# Shaping a minibinder against a prophage protein

Target, a prophage protein or one domain of it: MNKKQLAILEKAWDAQISCALKEQALPIIQTKSKIARQLCDDGFLNEVEITHQMVTFKGYEINHHGIAAYCSHLPDDVDIDEMEREMKQ

Starting binder, 63 residues: NPLSAEEEPEFRPTGRQLIEFLASKGMSDKEILKLLTVYAIRRYGVDPDEVIEVFKEYLRERQ

In silico complex, binder last:
């Protein structure tokens, strides 16, 4: 998975999180990107239509496959072992 | 039997313990949820949708 694909997955996940935290109205990204279309075809994004305040929005929502793929391809800047050591103290 | 005879005691924090630890480090709610999700997937293979529900429950209790 390349940097452009990961960036789109990150933006979609950020949108979903922001919506879940009530910081954003919709859990989607709205884009014409061919990369987003390809990620959707590959099963990492869902194409959705959401009606909000009587306006219909089309976009992509990240699914659990997309989140798992993103987390699997992250650089090793997250030190889970160090976090666990700190929690044990 | 999830606790087979070969299983050793391991560090298995609850979702609440993880969230509280990360909050103590000054992380934002968004940062906490992302890291909690990475942790859960890498350590347990847990569905990300379950992680979000655990975090929402924490937020409700914080109110």
């Amino acid at each position: 998975m390349n940097k452009k694909q990961l960036a789109i997955l990150e933006k979609a996940w950020d949108a979903q999180i922001s919506c879940a935290l009530k910081e954003q109205a919709l859990p989607i990204i709205q884009t014409k990107s061919k990369i987003a279309r390809q990620l959707c075809d590959d099963g990492f994004l869902n194409e959705v239509e959401i009606t909000h305040q009587m306006v219909t929005f089309k976009g992509y929502e990240i699914n659990h496959h997309g989140i798992a793929a993103y987390c699997s391809h992250l650089p090793d800047d997250v030190d889970i072992d160090e976090m666990e050591r700190e929690m044990k103290q | 039997n999830p606790l087979s005879a070969e299983e050793e005691p391991e560090f298995r924090p609850t979702g609440r313990q993880l969230i509280e630890f990360l909050a103590s480090k000054g992380m934002s709610d968004k940062e906490i949820l992302k890291l909690l999700t990475v942790y859960a997937i890498r350590r347990y293979g847990v569905d990300p949708d379950e992680v979000i529900e655990v975090f929402k429950e924490y937020l409700r209790e914080r109110q």

The site is mostly helical. One stretch of the target presents W13, I17, A20 and L21 beside the acidic E10 and D14. Another presents I67, A68 and C71, and a third mixes the hydrophobic I80, M83 and M87 with the acidic D81, E84 and E86. The binder has three helices: helix 1 lies by target M87, helix 2 spans the site, and helix 3 reaches target A20, L21 and I67.

Each trial makes one or more swaps in the current lead, the best design so far. All structures and all gains, losses and ties described here are computed, not measured. Residues belong to the binder unless identified as the target's.

## 1. P48→F

It seems from the prediction that P48→F, placed in the starting design, is highly favorable to binding. In helix 3, proline rests against target H64 and I67. Phenylalanine keeps target I67 and reaches target W13, Q16 and I17, while I52 gains contact with target A20. The large ring plausibly covers a hydrophobic patch that proline cannot reach. This variant becomes the current lead.

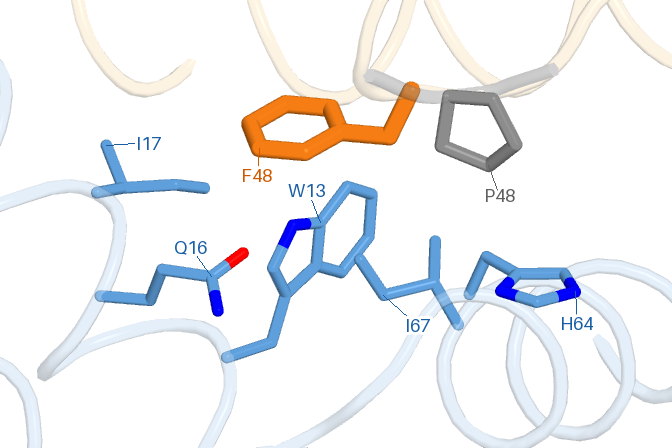
P48→F near target W13, Q16, I17, H64 and I67, with the old side chain gray, the new one orange and target residues blue. Here and below, any dashes link polar atoms that lie close in one sampled model; some don't hold up in repeat predictions, and the text doesn't count them.

## 2. K34→L

On this prediction, K34→L would make binding much weaker. The helix 2 lysine lies along target W13 and I17 and forms a salt bridge with target D14. With leucine, the binder has no reliable placement. Leucine supplies hydrocarbon but no charge, suggesting that the ion pair matters. The swap is dropped.

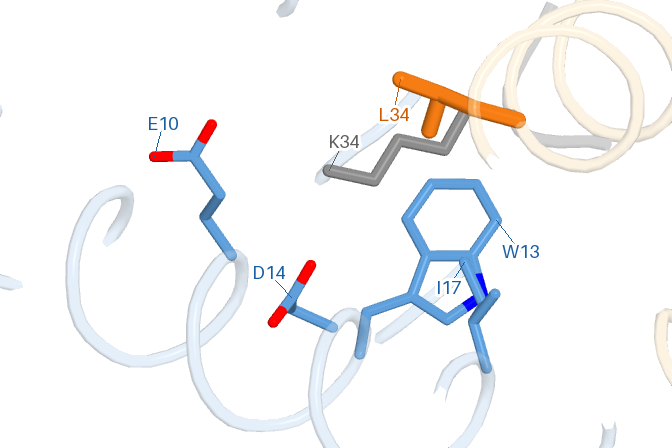
K34→L beside target E10, W13, D14 and I17.

## 3. F21→M + K30→S

The F21→M + K30→S variant's predicted grip on the target is tighter than before. In helix 1, methionine keeps the ring's contacts with target E86 and M87, but not M83. In helix 2, serine only grazes target I17 and L21, where lysine packed against target I17 and hydrogen-bonded to target S18. F11 also leaves the interface. These losses do not explain the gain, but both swaps carry forward.

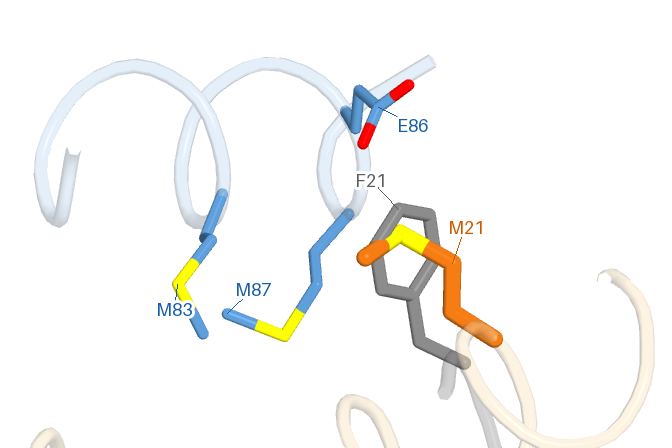
F21→M beside target M83, E86 and M87.

## 4. Q17→F + K34→Y + T37→Y

Q17→F + K34→Y + T37→Y probably leaves the binder holding on far less tightly, as modelled. In the current lead, Q17 of helix 1 brushes target M87, while K34 and T37 both meet target W13. The variant yields no dependable complex. Losing lysine's bridge to target D14 could suffice, though the new rings may also crowd the site. None is kept.

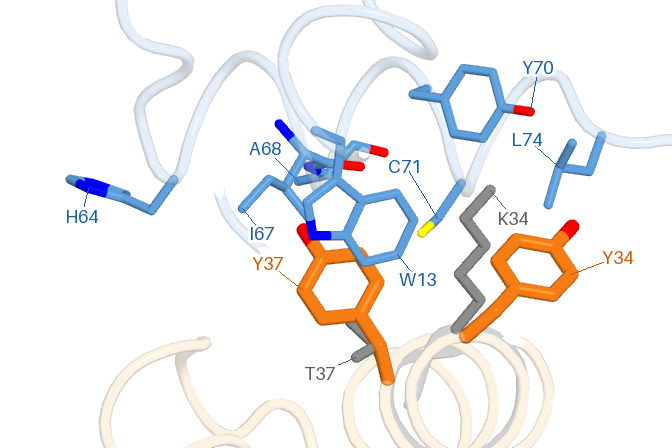
K34→Y + T37→Y, laid onto the earlier design's pose, near target W13, I67, Y70 and C71.

## 5. E7→T + T14→S + V38→A

Introducing E7→T + T14→S + V38→A is predicted to raise binding. Loop position 7 makes no lasting contact either way, and position 14 in helix 1 eases off target M87. In helix 2, alanine touches target C71 as valine did. R42 gains packing with target I80 and a salt bridge with target D81, while Y39 loses its hydrogen bond to target E84. The smaller alanine may let helix 2 settle differently, but no single swap can be credited. All three join the current lead.

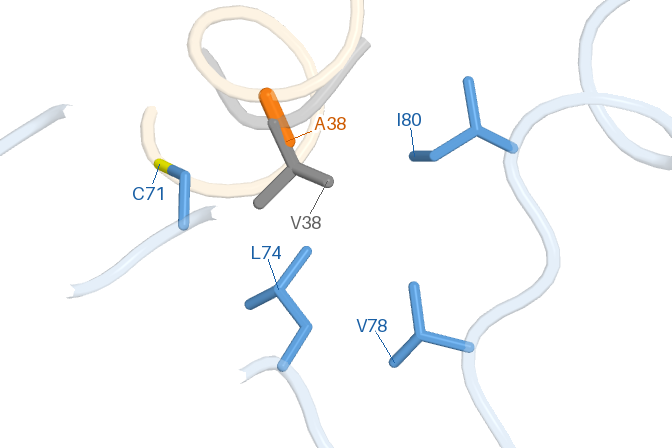
V38→A among target C71, L74, V78 and I80.

## 6. P9→A + R42→K

With P9→A + R42→K, the binder is expected to bind about as tightly. Loop position 9 stays off the interface. Lysine at 42, in helix 2, keeps target I80 but loses the bridge to target D81. Y39 regains its hydrogen bond to target E84, and some packing against target M83 and M87 goes. These shifts may cancel. The current lead stands.

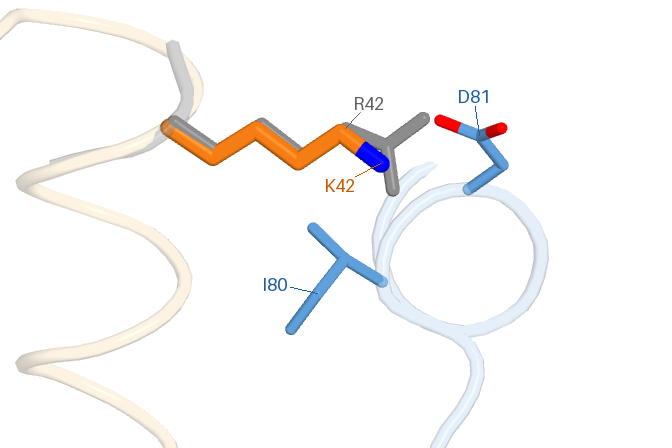
R42→K beside target I80 and D81.

## 7. S30→M + D47→N + F55→L

It seems that S30→M + D47→N + F55→L is very unfavorable to predicted binding. Beforehand, S30 skims target D14 and I17, loop residue D47 meets target H64, and F55 in helix 3 covers target L21. The variant cannot be positioned with confidence, so the cause is uncertain; lost aromatic packing is one candidate. The swaps are discarded.

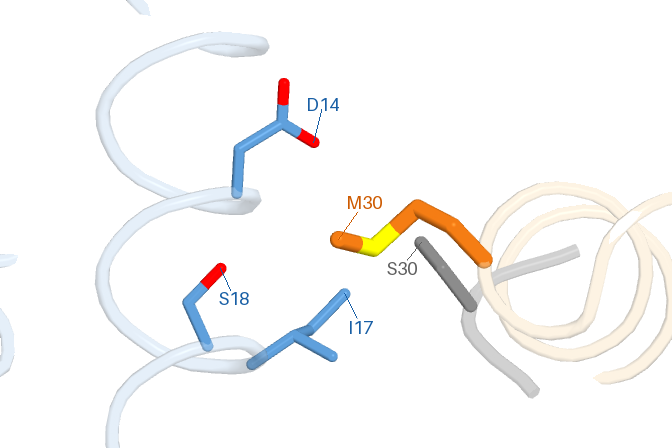
S30→M near target D14, I17 and S18.

## 8. K34→A + R42→Q

On this prediction, K34→A + R42→Q would weaken binding greatly. In the current lead, K34 pairs with target E10 and D14, and R42 with target D81. Neutralizing both leaves no convincing bound arrangement, probably because helix 2 loses its attraction to two acidic patches, along with lysine's packing against target W13 and I17. Neither swap is kept.

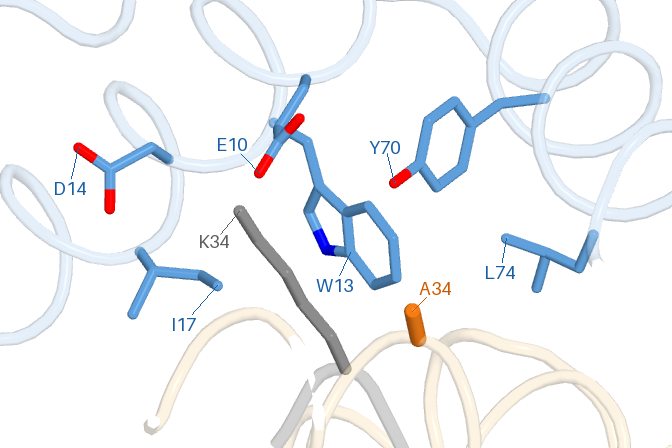
K34→A near target E10, W13, D14 and I17.

## 9. L18→M + L35→G + F55→I

The L18→M + L35→G + F55→I variant's computed grip is far looser. Each helix has a hydrophobic contact at stake: L18 with target M83 and M87, L35 with target V78 and M83, and F55 with target L21. No trustworthy complex emerges. Glycine removes a side chain and tends to destabilize helices, but F55 is also replaced again, so the blame is unresolved. The current lead stays.

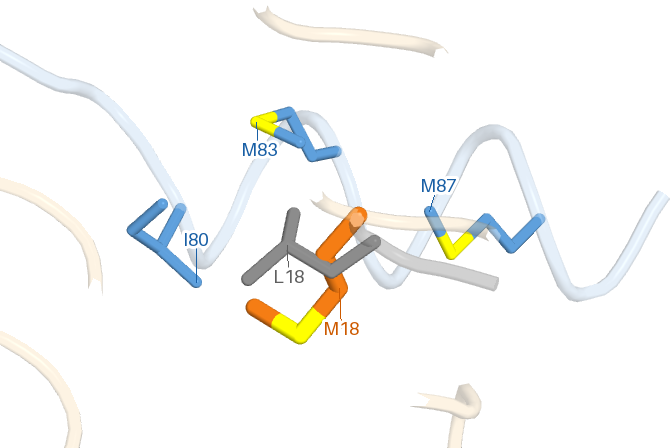
L18→M beside target I80, M83 and M87.

## 10. L59→W

L59→W probably leaves the binder attached less tightly, by this calculation. The helix 3 leucine just reaches target L21, whereas tryptophan finds no stable contact. Helix 1 gains contacts with target I80 and E84 but loses those with target E86, including K25's salt bridge. The bulky ring may be disturbing the fit indirectly. It is not retained.

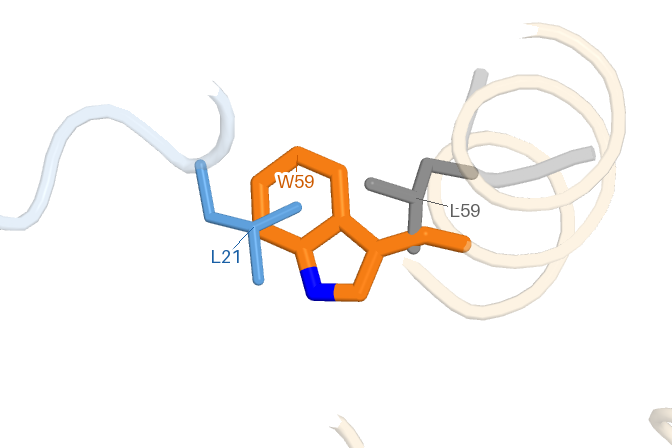
L59→W near target L21.

## 11. I41→F

Introducing I41→F is predicted to lower binding sharply. Isoleucine in helix 2 touches target A68, while phenylalanine spreads over target H64, I67, A68 and C71. Other helix 2 contacts appear too, although Y39 leaves target M87. The contacts alone do not explain the drop; the ring may be too bulky for this spot. I41 stays.

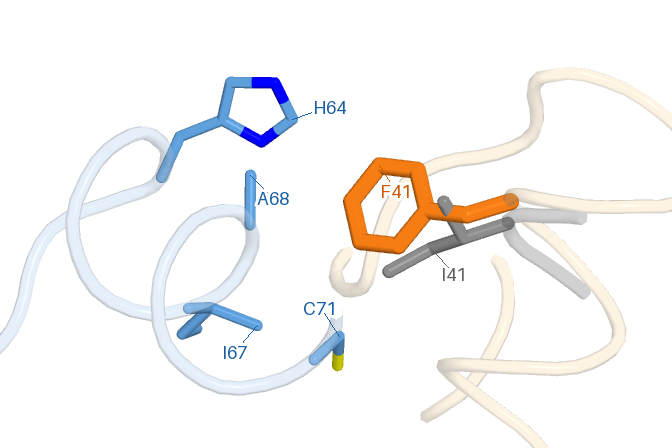
I41→F against target H64, I67, A68 and C71.

## 12. M21→A + R42→V + F55→M

With M21→A + R42→V + F55→M, the binder is expected to bind much less tightly. In the current lead, M21 lies across target M83, E86 and M87, R42 engages target I80 and D81, and F55 meets target L21. The variant's placement is uncertain. Shorter side chains, a lost charge and a lost ring could each contribute, and all three swaps are dropped.

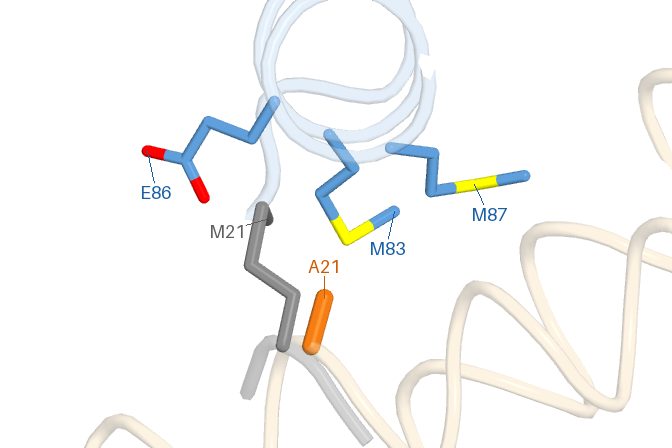
M21→A beside target M83, E86 and M87.

## 13. L35→V + R43→K + I52→W

It seems that L35→V + R43→K + I52→W, placed in the current lead, is strongly unfavorable to modelled binding. In helix 2, valine keeps target M83 but loses target V78, and lysine preserves arginine's bridge to target E84. In helix 3, tryptophan extends from target A20 onto target L21, which F55 no longer touches. R42 also loses its bridge to target D81. Tryptophan may be displacing F55, though its effect is not isolated. The current lead is unchanged.

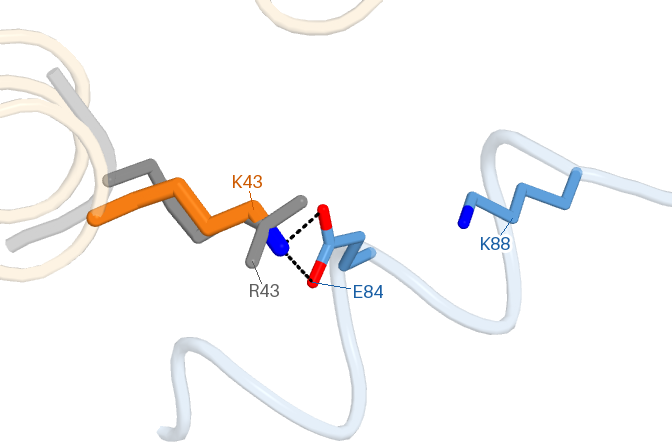
R43→K near target E84 and K88.

## 14. D29→K + Y39→R + I41→L

On this prediction, D29→K + Y39→R + I41→L would make binding far weaker. All lie in helix 2. Position 29 goes from grazing target L21 to packing against it and pairing with target E23. Arginine at 39 keeps target I80 and bridges to target D81 and E84, but gives up tyrosine's contact with target M87. Position 41 still meets target A68. Elsewhere, M21 and K25 lose target E86, and L35 loses target M83. The new ion pairs apparently cannot repay these losses, and nothing carries forward.

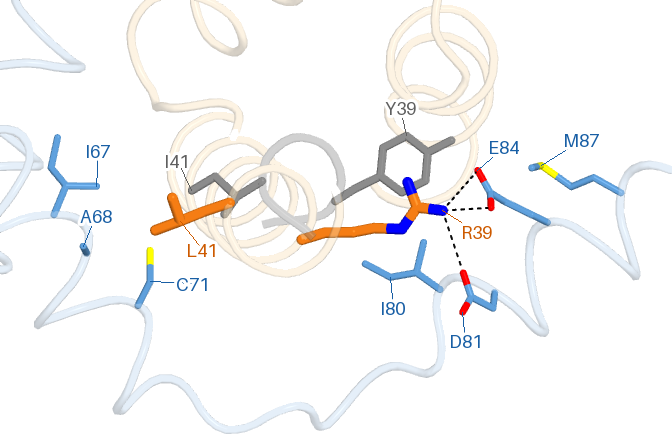
Y39→R + I41→L near target A68, I80, D81, E84 and M87.

## 15. K34→A + R42→E + I52→L

The K34→A + R42→E + I52→L variant's predicted grip is much looser than before. Alanine cannot replace lysine's bridges to target E10 and D14, and glutamate puts a negative charge where arginine paired with target D81. The swap at 52, by target A20, is conservative. No credible bound structure results, and the charge changes are the likelier cause, as in trial 8. The variant is set aside.

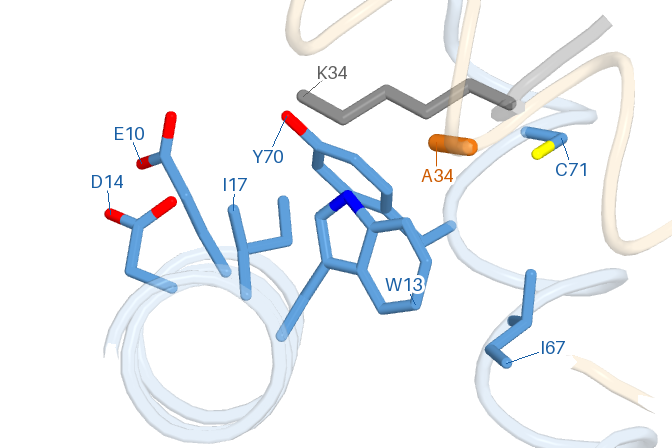
K34→A with target E10, W13, D14 and I17.

## 16. F48→Y

F48→Y probably leaves the binder binding less tightly, as computed. Tyrosine keeps target W13 and I67, hydrogen-bonds to that tryptophan, and trades target Q16 for H64. Helix 2 gains some contacts, but along helix 3, I52 loses target A20 and F55 loses target L21. Accommodating the hydroxyl may pull this helix out of position. F48 stays.

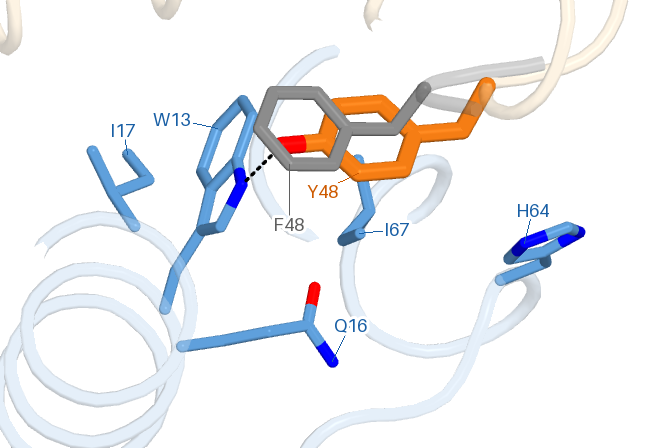
F48→Y among target W13, Q16, I17, H64 and I67.

## 17. T37→L + F48→L

Introducing T37→L + F48→L is expected to lower binding steeply. T37 and F48 both rest against target W13, and F48 also meets target Q16 and I67. With two leucines, no clear binding mode appears. Losing the ring fits the lesson of trial 1, though extra bulk at 37 may also interfere. Both swaps are dropped.

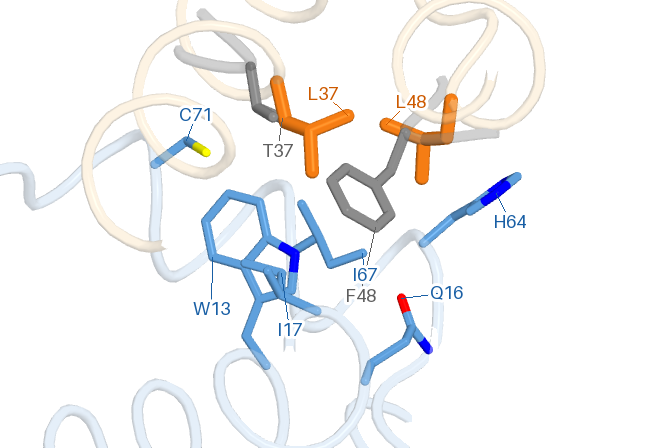
T37→L + F48→L near target W13, Q16, I67 and C71.

## 18. R43→K + I52→L + R62→N

With R43→K + I52→L + R62→N, the binder is expected to bind more tightly. Lysine at 43 pairs with target D81 as well as E84, which suits this acidic patch. Leucine at 52 keeps target A20, and position 62 in helix 3 remains off the interface. Y39 exchanges packing against target M87 for a hydrogen bond to target E84. The added polar contacts may explain the gain, though the swaps are not separated. All three enter the current lead, including two that appeared in the losing combinations of trials 13 and 15.

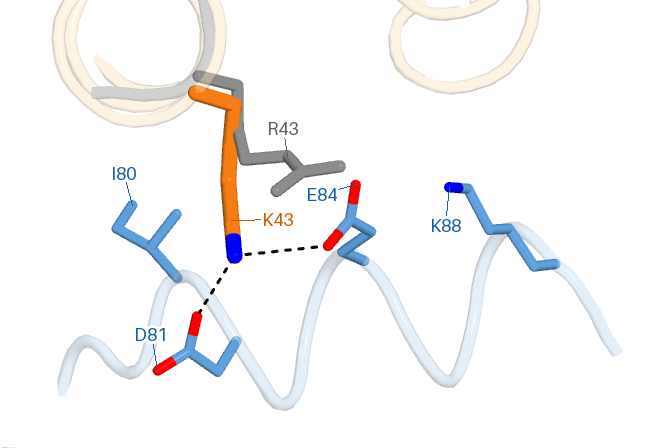
R43→K beside target I80, D81, E84 and K88.

## 19. S14→T + M21→F + K43→R

It seems that S14→T + M21→F + K43→R, restoring three starting residues, is very unfavorable to predicted binding. Position 14 loses its faint touch on target M87, phenylalanine adds target M83, and arginine keeps both of lysine's salt bridges. F11 and P13 move onto target M87 as Q17 leaves it, L35 loses target M83, and K56 loses a hydrogen bond to the backbone of target A20. The binder may sit differently, but the contacts do not clearly explain so large a drop. The current lead stands.

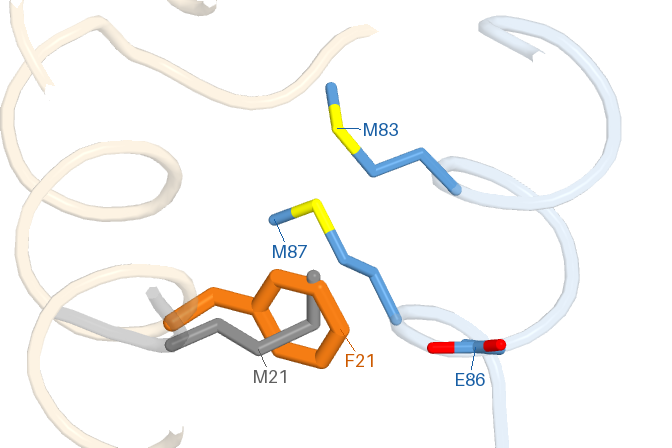
M21→F beside target M83, E86 and M87.

## The final design

The best design comes from trial 18: NPLSAETEPEFRPSGRQLIEMLASKGMSDSEILKLLTAYAIRKYGVDFDEVLEVFKEYLRENQ

It carries E7→T + T14→S + F21→M + K30→S + V38→A + R43→K + P48→F + I52→L + R62→N. It is predicted to bind far better than the starting design, with a confidently modelled interface.

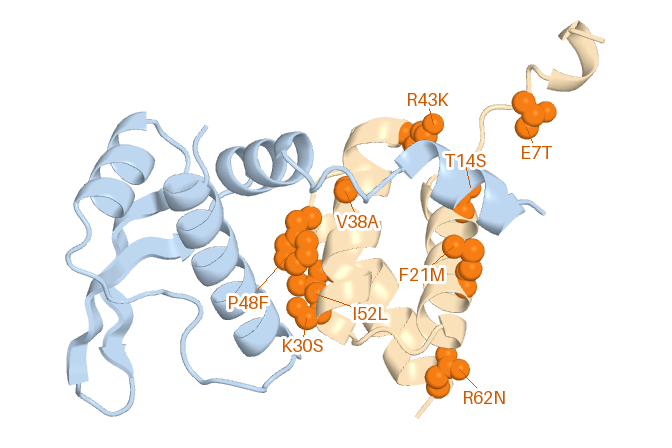
The final complex, with the target pale blue, the binder pale orange and side chains that differ from the start as orange spheres.

## What this target wants from a binder

The clearest preferences come from single swaps. The predictions favor phenylalanine at 48, against target W13, Q16, I17 and I67, over proline or tyrosine. They favor lysine at 34, whose chain lies along target W13 and I17 while its charge meets target E10 and D14. At 41, facing target A68 and C71, they prefer isoleucine to phenylalanine.

Combined swaps give softer evidence. The favored designs place positive side chains at 42 and 43 by target D81 and E84, tyrosine at 39 by target I80 and E84, and small residues at 37 and 38. L18, M21 and L35 cover the target's M83 and M87, and L52 meets target A20. F55 is worth keeping, since every variant replacing it fares far worse, though always alongside other swaps.

The predictions argue against removing the charge at 34, putting an acid at 42, shrinking 35, or adding tryptophan at 52 or 59. Extra contacts alone are a poor guide: a larger side chain or a new salt bridge often comes with lost contacts elsewhere and weaker predicted binding.